# Mutating a minibinder against a Parashewanella curlin

The surface covered by the binder lay at the C-terminal end of a curlin from Parashewanella, where two strands and their adjoining loops presented a mixture of hydrophobic and polar side chains. All structures and binding effects described here were predicted by computer, and none is an experimental finding.

Target sequence, possibly one domain of the protein: MRKLLPLSLITALFMTTPNAVKAEDTFSEAQDIAISLPLESLLFSANRENLISLLQSGSHNNAHLLQIGSQNKMELEQSGDNNFSELMQIGNGNEVELSQLGDNNHGSIIQVGQDNLIQIQQFGNSGFIINQVAENAVLSIEQY

Starting binder, 65 residues: MSDKKPSAILIQIKLFNASKEEVEEQVKAIIKQAKEKDPNVVVKYKIEKDGDGYVAFIEIPVNPA

Predicted complex (target, then binder):
């Protein structure tokens, strides 16, 4: 009779199961334009201590966030108008920090592997697409 | 076309800006940063005019030979 320790551990993992973090909560406190509804943010986080921190203010900001694996972290701030980001992490221990400040910023990141870090600040009318397939890689970009 | 992406490890970056100088500065900063991590890395890049702006394509290999 084996006993995986399972029930209480499974319950704990269940408490950390994927939560679709709806951008609406952040968006709805932004401003009167926020009534134009923020919903284009789609969030999914697997039950493995993945973390998403999302702050949106302004209008027509949109984020699609997906984490597959464990111990991945996303920190996203969108402040201004018409900022778009699409972030995907596949693997373990990966981290993305993205700040879209200003208007009309577009960012797309696919981060695959282990213990990678991407840090990006966009200050308006800028765009990037990044495909990082690596281990222990660090990339930092500022776009003016 | 089928994705024949090998299991090779690399970073691919595409940057957009209206200013050529800004794109050039961003590429330069990325190369500097890559060489701080690995002084022997060979970063491939290309800058092209795209409409009223500029696009840079950058590839950084991350698999140590």
């Amino acid at each position: 009779m084996r006993k995986l320790l399972p029930l209480s551990l499974i319950t704990a993992l269940f408490m950390t199961t994927p939560n679709a973090v709806k951008a609406e909560d952040t968006f709805s406190e932004a401003q009167d334009i926020a009534i134009s509804l923020p919903l284009e943010s789609l969030l999914f986080s697997a039950n493995r201590e993945n973390l998403i921190s999302l702050l949106q203010s302004g209008s027509h900001n949109n984020a699609h966030l997906l984490q597959i694996g464990s111990q991945n972290k996303m920190e996203l701030e969108q402040s201004g108008d018409n900022n778009f980001s699409e972030l995907m992490q596949i693997g373990n221990g990966n981290e993305v920090e993205l700040s879209q400040l200003g208007d009309n910023n577009h960012g797309s990141i696919i981060q695959v592997g282990q213990d990678n870090l991407i840090q990006i600040q966009q200050f308006g009318n800028s765009g990037f697409i990044i495909n990082q397939v690596a281990e222990n890689a660090v990339l930092s970009i500022e776009q003016y | 076309m089928s994705d024949k992406k090998p299991s090779a490890i690399l970073i691919q970056i595409k940057l957009f800006n209206a200013s050529k100088e800004e794109v050039e500065e961003q590429v330069k900063a990325i190369i500097k940063q890559a060489k701080e991590k690995d002084p022997n890395v060979v970063v491939k890049y290309k800058i092209e005019k795209d409409g009223d702006g500029y696009v840079a394509f950058i590839e950084i290999p991350v698999n140590p030979a």

Each design was made from the incumbent, the best design up to that point, and compared with it. Mutations always refer to the binder.

Design 1. A8G in a loop, F16W in the first strand and Q26E in the first helix were together predicted to bind far better than the start, and became the incumbent. The start had no reliable docked arrangement. Now Trp16 paired its backbone with target Gly127 and rested against His106, Gly127, Phe128 and Ile129, while Glu26 hydrogen-bonded to target Gln143. Gly8 made no lasting contact. The broad indole and the new polar link may have helped seat the binder, but their effects were not separated.

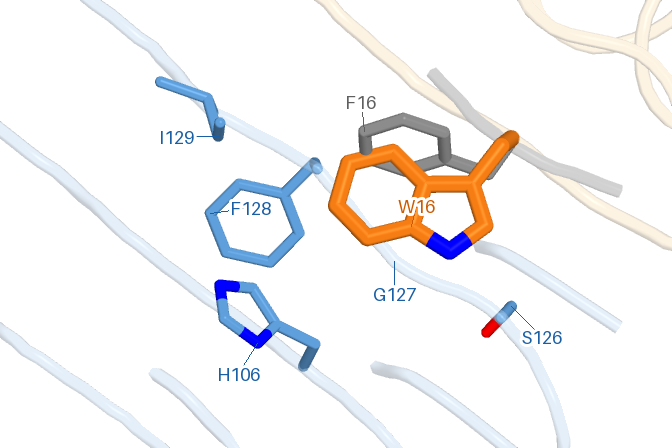
F16W is shown with target His106 and Ser126 to Ile129, the old side chain in gray, the new one in orange and target residues in blue. The close-ups each come from a single predicted structure, whose polar contacts are dashed; the text counts only contacts that most of the models share.

Design 2. With M1F at the N-terminus, L10G in the strand and E22K in the helix, the binder ranked better and became the incumbent. The contacts did not explain why. Gly10 kept leucine's backbone hydrogen bond to target Val133, Lys22 met target Tyr144 as the glutamate had, and position 1 stayed uninvolved.

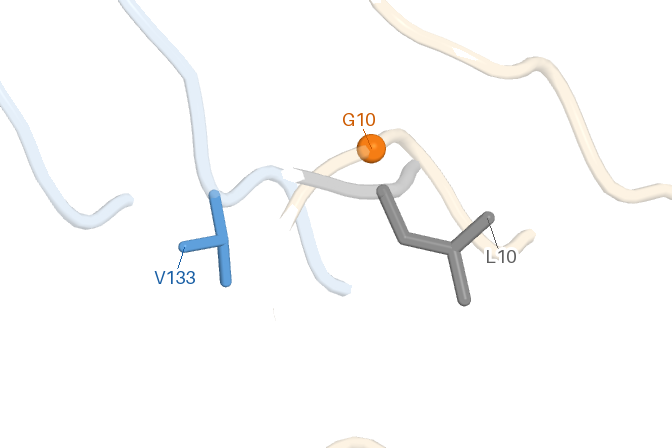
L10G is shown beside target Val133.

Design 3. Loop mutation G8V and strand mutations Q12L and N17H gave a far poorer predicted binder, which was dropped. Asn17 had hydrogen-bonded to the backbone of target Asn125, whereas His17 bonded to that of Tyr144. Leu12 stayed paired with target Asn131, Val8 made no lasting contact, and binder Ile13 left target Ile141. The ring at 17 may have fitted the Asn125 loop less well than a compact amide.

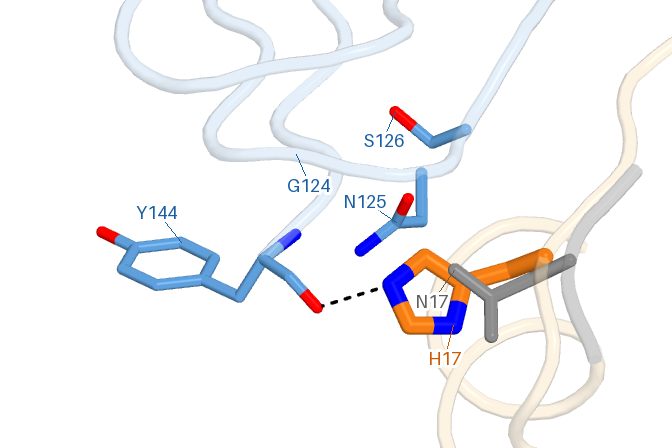
N17H is shown with target Gly124, Asn125, Ser126 and Tyr144.

Design 4. F1Y at the N-terminus and K37Y in the helix were jointly predicted to be harmful, and the incumbent stayed. Position 1 remained free of the target. Tyr37 leaned on target Val138 but gave up lysine's hydrogen bond to the Asn136 backbone, possibly a poor exchange.

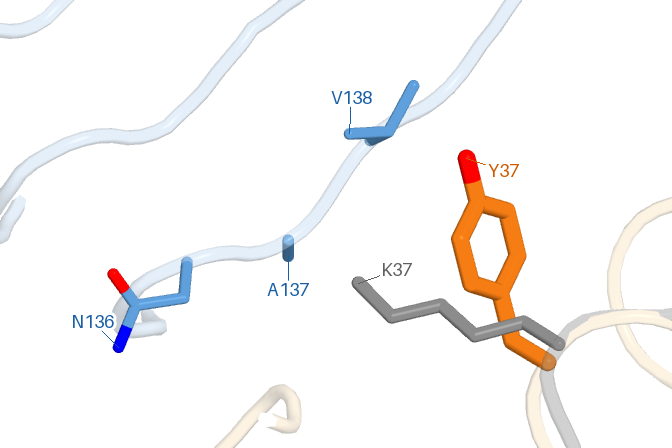
K37Y is shown with target Asn136, Ala137 and Val138.

Design 5. The combination of S2N near the N-terminus, K14S in the strand and E26D in the helix ranked worse and was set aside. Ser14 kept the backbone pairing with target Ile129 but lost lysine's packing against it. Asp26 touched target Gln143 without hydrogen-bonding to it, and binder Trp16 lost its packing on target His106 and Gly127. Asn2 was uninvolved. The shorter side chains at 14 and 26 may have lacked reach.

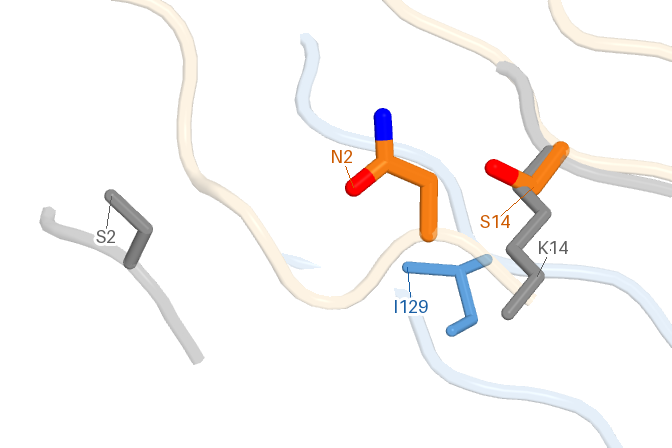
K14S and S2N are shown with target Ile129.

Design 6. Carrying K14Q in the strand and E25K in the helix, this design was predicted to bind better and took over as incumbent. Gln14 preserved the pairing and packing with target Ile129, and Lys25 had no lasting target contact. Binder Leu15 moved from target Phe128 to Ile141, which Ile13 left, while Trp16 came away from target His106. These shifts offered no clear reason for the gain.

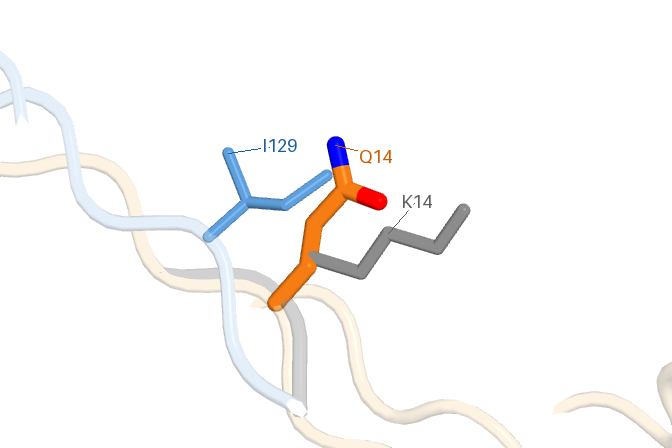
K14Q is shown beside target Ile129.

Design 7. The strand mutations Q14E and N17D made a poorer predicted binder and were not kept. Glu14 met target Ile129 as glutamine had. Asp17, however, only grazed the target, losing the hydrogen bonds to the Asn125 backbone and Ser126, and binder Glu26 lost its bond to target Gln143. Aspartate matches asparagine in size but lacks its hydrogen-bond donor, which may have mattered here.

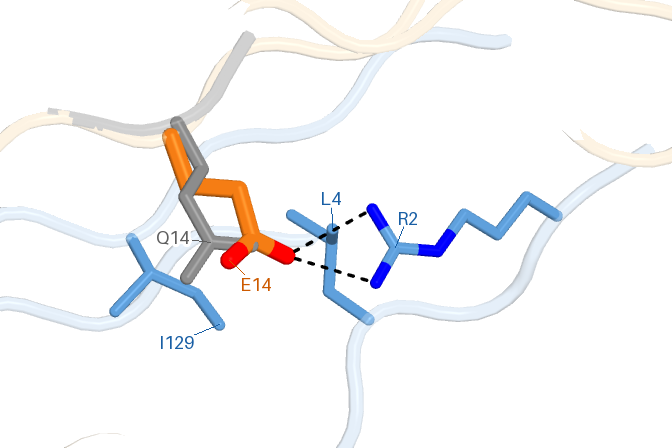
Q14E is shown with target Arg2, Leu4 and Ile129, with the old binder laid onto the new pose.

Design 8. W16H and N17Y in the strand, with Q33R in the helix, ranked far worse and were discarded. The binder could no longer be placed with confidence. In the incumbent, these positions had held target Gly127, the Asn125 loop, and Leu139 and Ser140, respectively. Disturbing all those regions at once may have been too much.

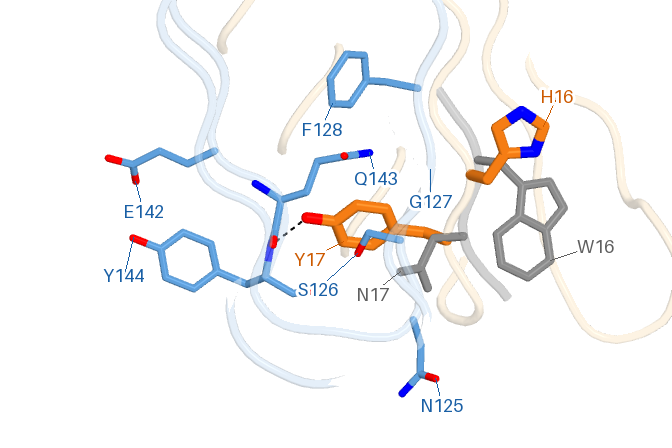
W16H and N17Y are shown with target Asn125 to Phe128 and Glu142 to Tyr144.

Design 9. A binder with L15F and N17A in the strand and I30F in the helix was predicted to bind far worse, leaving the incumbent in place. Its docking was uncertain. Leu15 and Ile30 had both rested on target Ile141, so the bulkier rings may have crowded that spot, while alanine could not supply the side-chain hydrogen bonds of Asn17.

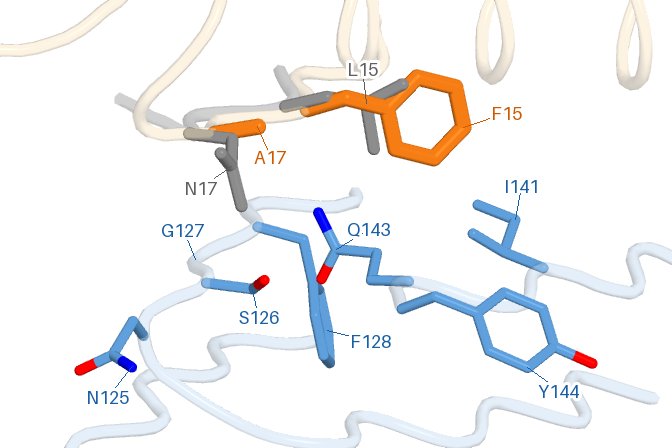
L15F and N17A are shown with target Asn125 to Phe128, Ile141, Gln143 and Tyr144, with the variant laid onto the earlier pose.

Design 10. Loop mutations I9V and V62T, with G10A in the strand, were predicted to be very harmful and went no further. Val9 still touched target Val133, and Thr62 gained a hydrogen bond to its backbone, but Ala10 lost glycine's pairing with that residue. The frayed strand may have been costly. Size alone did not explain it, since the larger Leu10 had made the same bond.

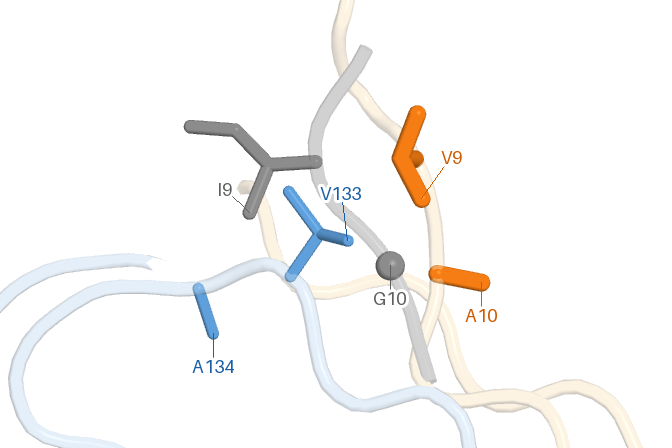
G10A and I9V are shown with target Val133 and Ala134.

Design 11. Pairing N17Y in the strand with E26S in the helix produced a far poorer predicted binder, and the incumbent stood. Tyr17 traded the hydrogen bonds to target Asn125 and Ser126 for packing on Ser126 and Gln143 and a bond to the Tyr144 backbone, which binder Lys22 no longer held. Ser26 lost Gln143. The new aromatic contacts apparently did not replace the polar network.

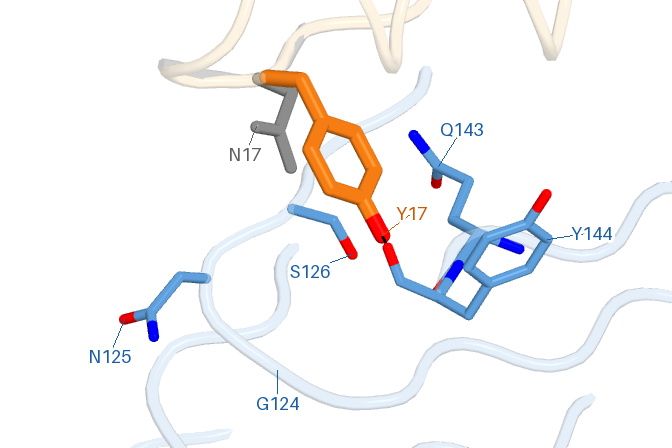
N17Y is shown with target Gly124 to Ser126, Gln143 and Tyr144.

Design 12. Q12H, Q14K and L15K, all in the first strand, ranked far worse and were dropped. No dependable binding arrangement emerged. Lys14 had been present in earlier incumbents, which cast more suspicion on the other mutations. L15K in particular put a charge where leucine had covered the hydrophobic target Ile141.

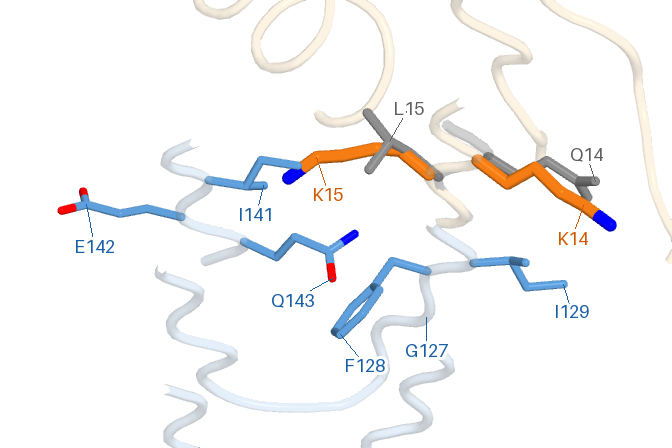
Q14K and L15K are shown with target Gly127 to Ile129 and Ile141 to Gln143, with the variant laid onto the earlier pose.

Design 13. I9V in the loop, with E26Y and K37P in the helix, was predicted to be harmless but no improvement, so the incumbent remained. Val9 added backbone pairing with target Val133, and the binder's N-terminal segment gained contacts with target Glu135 to Ala137. Tyr26 stayed against target Gln143 but hydrogen-bonded to the Tyr144 backbone instead. Pro37 lost only a glancing contact. Gains and losses may have balanced.

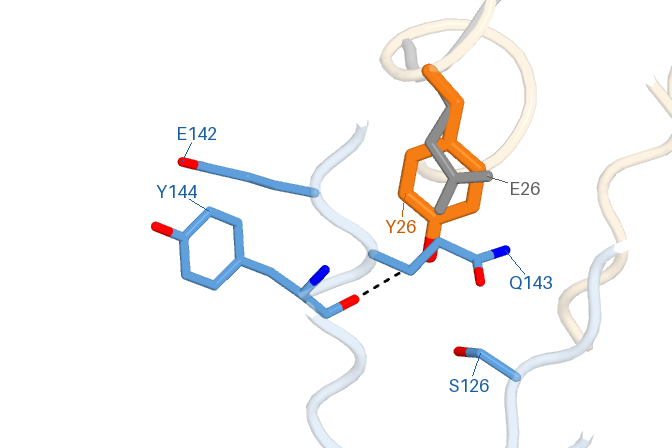
E26Y is shown with target Ser126 and Glu142 to Tyr144.

Design 14. With I9E in the loop, I11T in the strand and E26S in the helix, the binder ranked about level with the incumbent and was not adopted. Glu9 only brushed target Val133, Thr11 kept the contact with target Gln132, and Ser26 bonded to the backbone of target Glu142. Serine's tolerance here suggested that N17Y had been the larger problem in design 11.

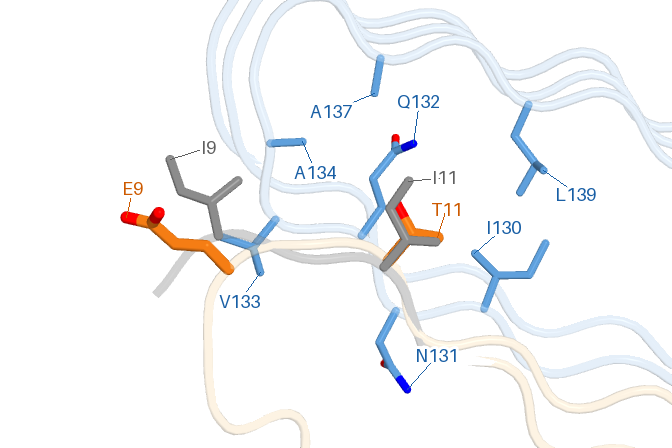
I11T and I9E are shown with target Ile130 to Ala134, Ala137 and Leu139.

Design 15. Q12T and N17H, both in the strand, were predicted to bind worse and were not retained. Thr12 kept its backbone pairing with target Asn131 and added a hydrogen bond to it. His17 merely lay against target Ser126, without asparagine's bonds to that residue and Asn125, and was the likelier cause.

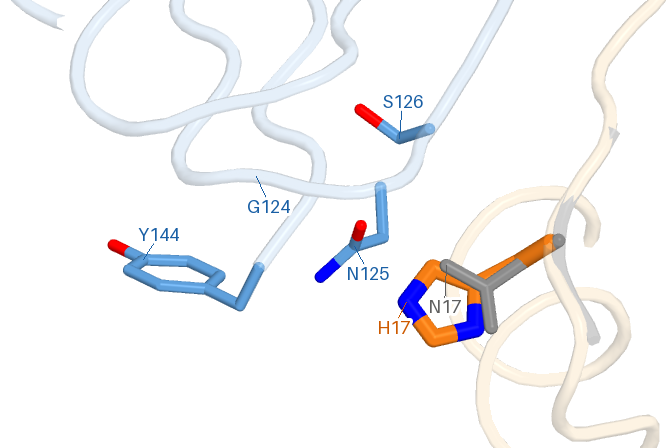
N17H is shown with target Gly124, Asn125, Ser126 and Tyr144.

Design 16. W16K in the first strand, E26Q in the helix and Y45F in the second strand yielded a far poorer predicted binder, so the incumbent was kept. Lys16 still paired with target Gly127, but Gln26 lost the hydrogen bond to target Gln143, and binder Asn17 lost its bond to target Asn125. Position 45 stayed off the interface. Tryptophan may have helped hold this end of the strand in place.

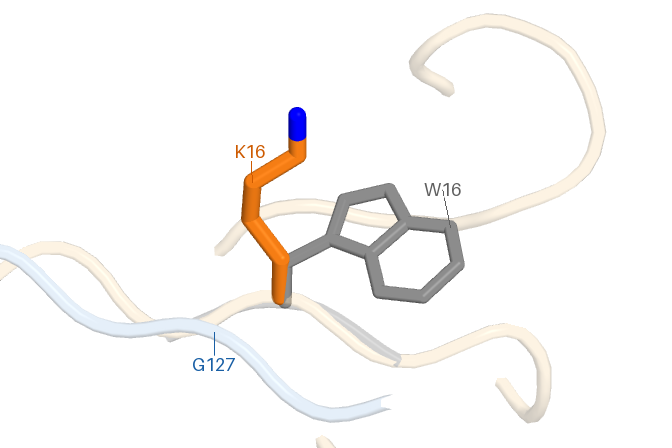
W16K is shown beside target Gly127, with the old binder laid onto the new pose.

Design 17. K5F in the N-terminal loop, I30V in the helix and V55M in the third strand left predicted binding about unchanged and were not carried forward. Val30 still reached target Ile141, suggesting that a smaller branched side chain sufficed. Phe5 only skimmed target Asn131, and Met55 had no lasting target contact.

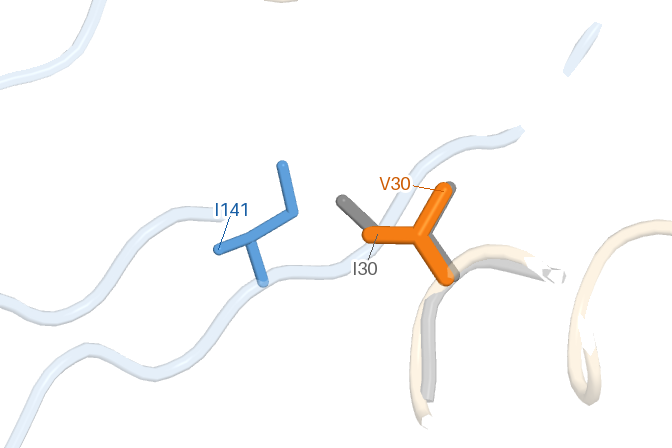
I30V is shown beside target Ile141.

Design 18. I13L in the strand and E26A in the helix ranked far worse and did not displace the incumbent. Leu13 kept target Ile130 and Leu139 and added Ile141, but Ala26 lost target Gln143, and binder Asn17 lost its bond to target Asn125. Alanine's lack of a polar group or leucine's different branching could have been responsible.

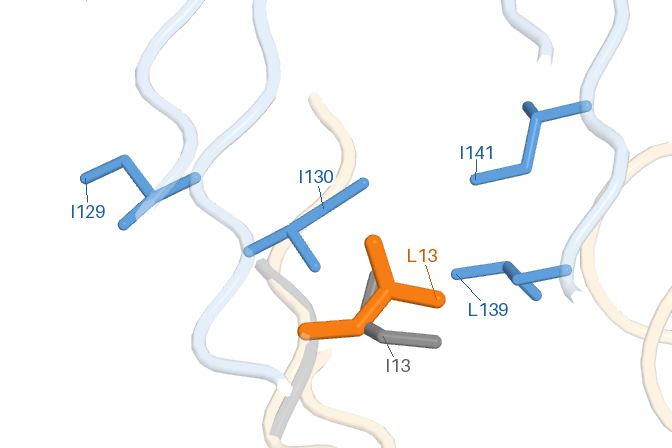
I13L is shown with target Ile129, Ile130, Leu139 and Ile141.

The best overall was design 6, which carried A8G, F16W, Q26E, M1F, L10G, E22K, K14Q and E25K. It had a confidently modelled interface and was predicted to bind far better than the start.

Its sequence: FSDKKPSGIGIQIQLWNASKEKVEKEVKAIIKQAKEKDPNVVVKYKIEKDGDGYVAFIEIPVNPA

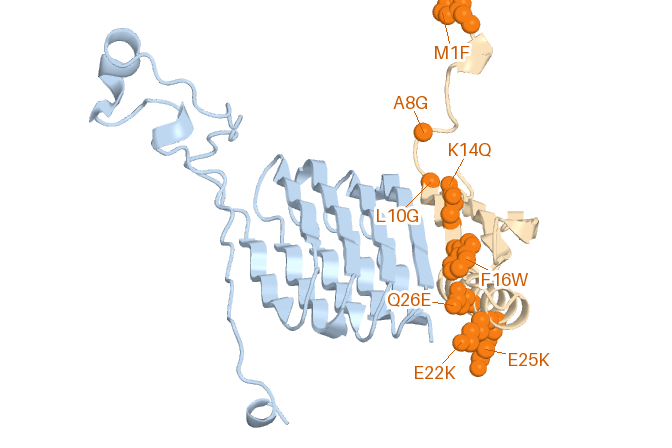
The whole final complex is shown with the target in pale blue, the binder in pale orange and side chains that differ from the start as orange spheres.

The predictions favored a binder that extended the target's sheet, with Gly10, Gln12, Gln14 and Trp16 pairing through their backbones to target Val133, Asn131, Ile129 and Gly127. They also favored aliphatic cover for the hydrophobic target residues: Ile13 on Ile130 and Leu139, and Leu15 with isoleucine or valine at 30 on Ile141. Position 14 did best with a long, neutral side chain, and 16 with tryptophan.

Among polar contacts, the clearest preference was for the small amide of Asn17 against target Asn125 and Ser126, since every design that replaced it ranked worse. On the helix, Lys22 and Gln33 bonded to the backbones of target Tyr144 and Ser140. Position 26 was tolerated as glutamate, tyrosine or serine when it hydrogen-bonded to target Glu142, Gln143 or Tyr144, and positions 9 and 11 accepted polar residues.

The predictions argued against aromatic bulk or charge facing target Ile141, and against losing the backbone pairing at Val133 or the bonds to the Asn125 loop. Because mutations always came in groups, each of these single-position preferences remained an inference.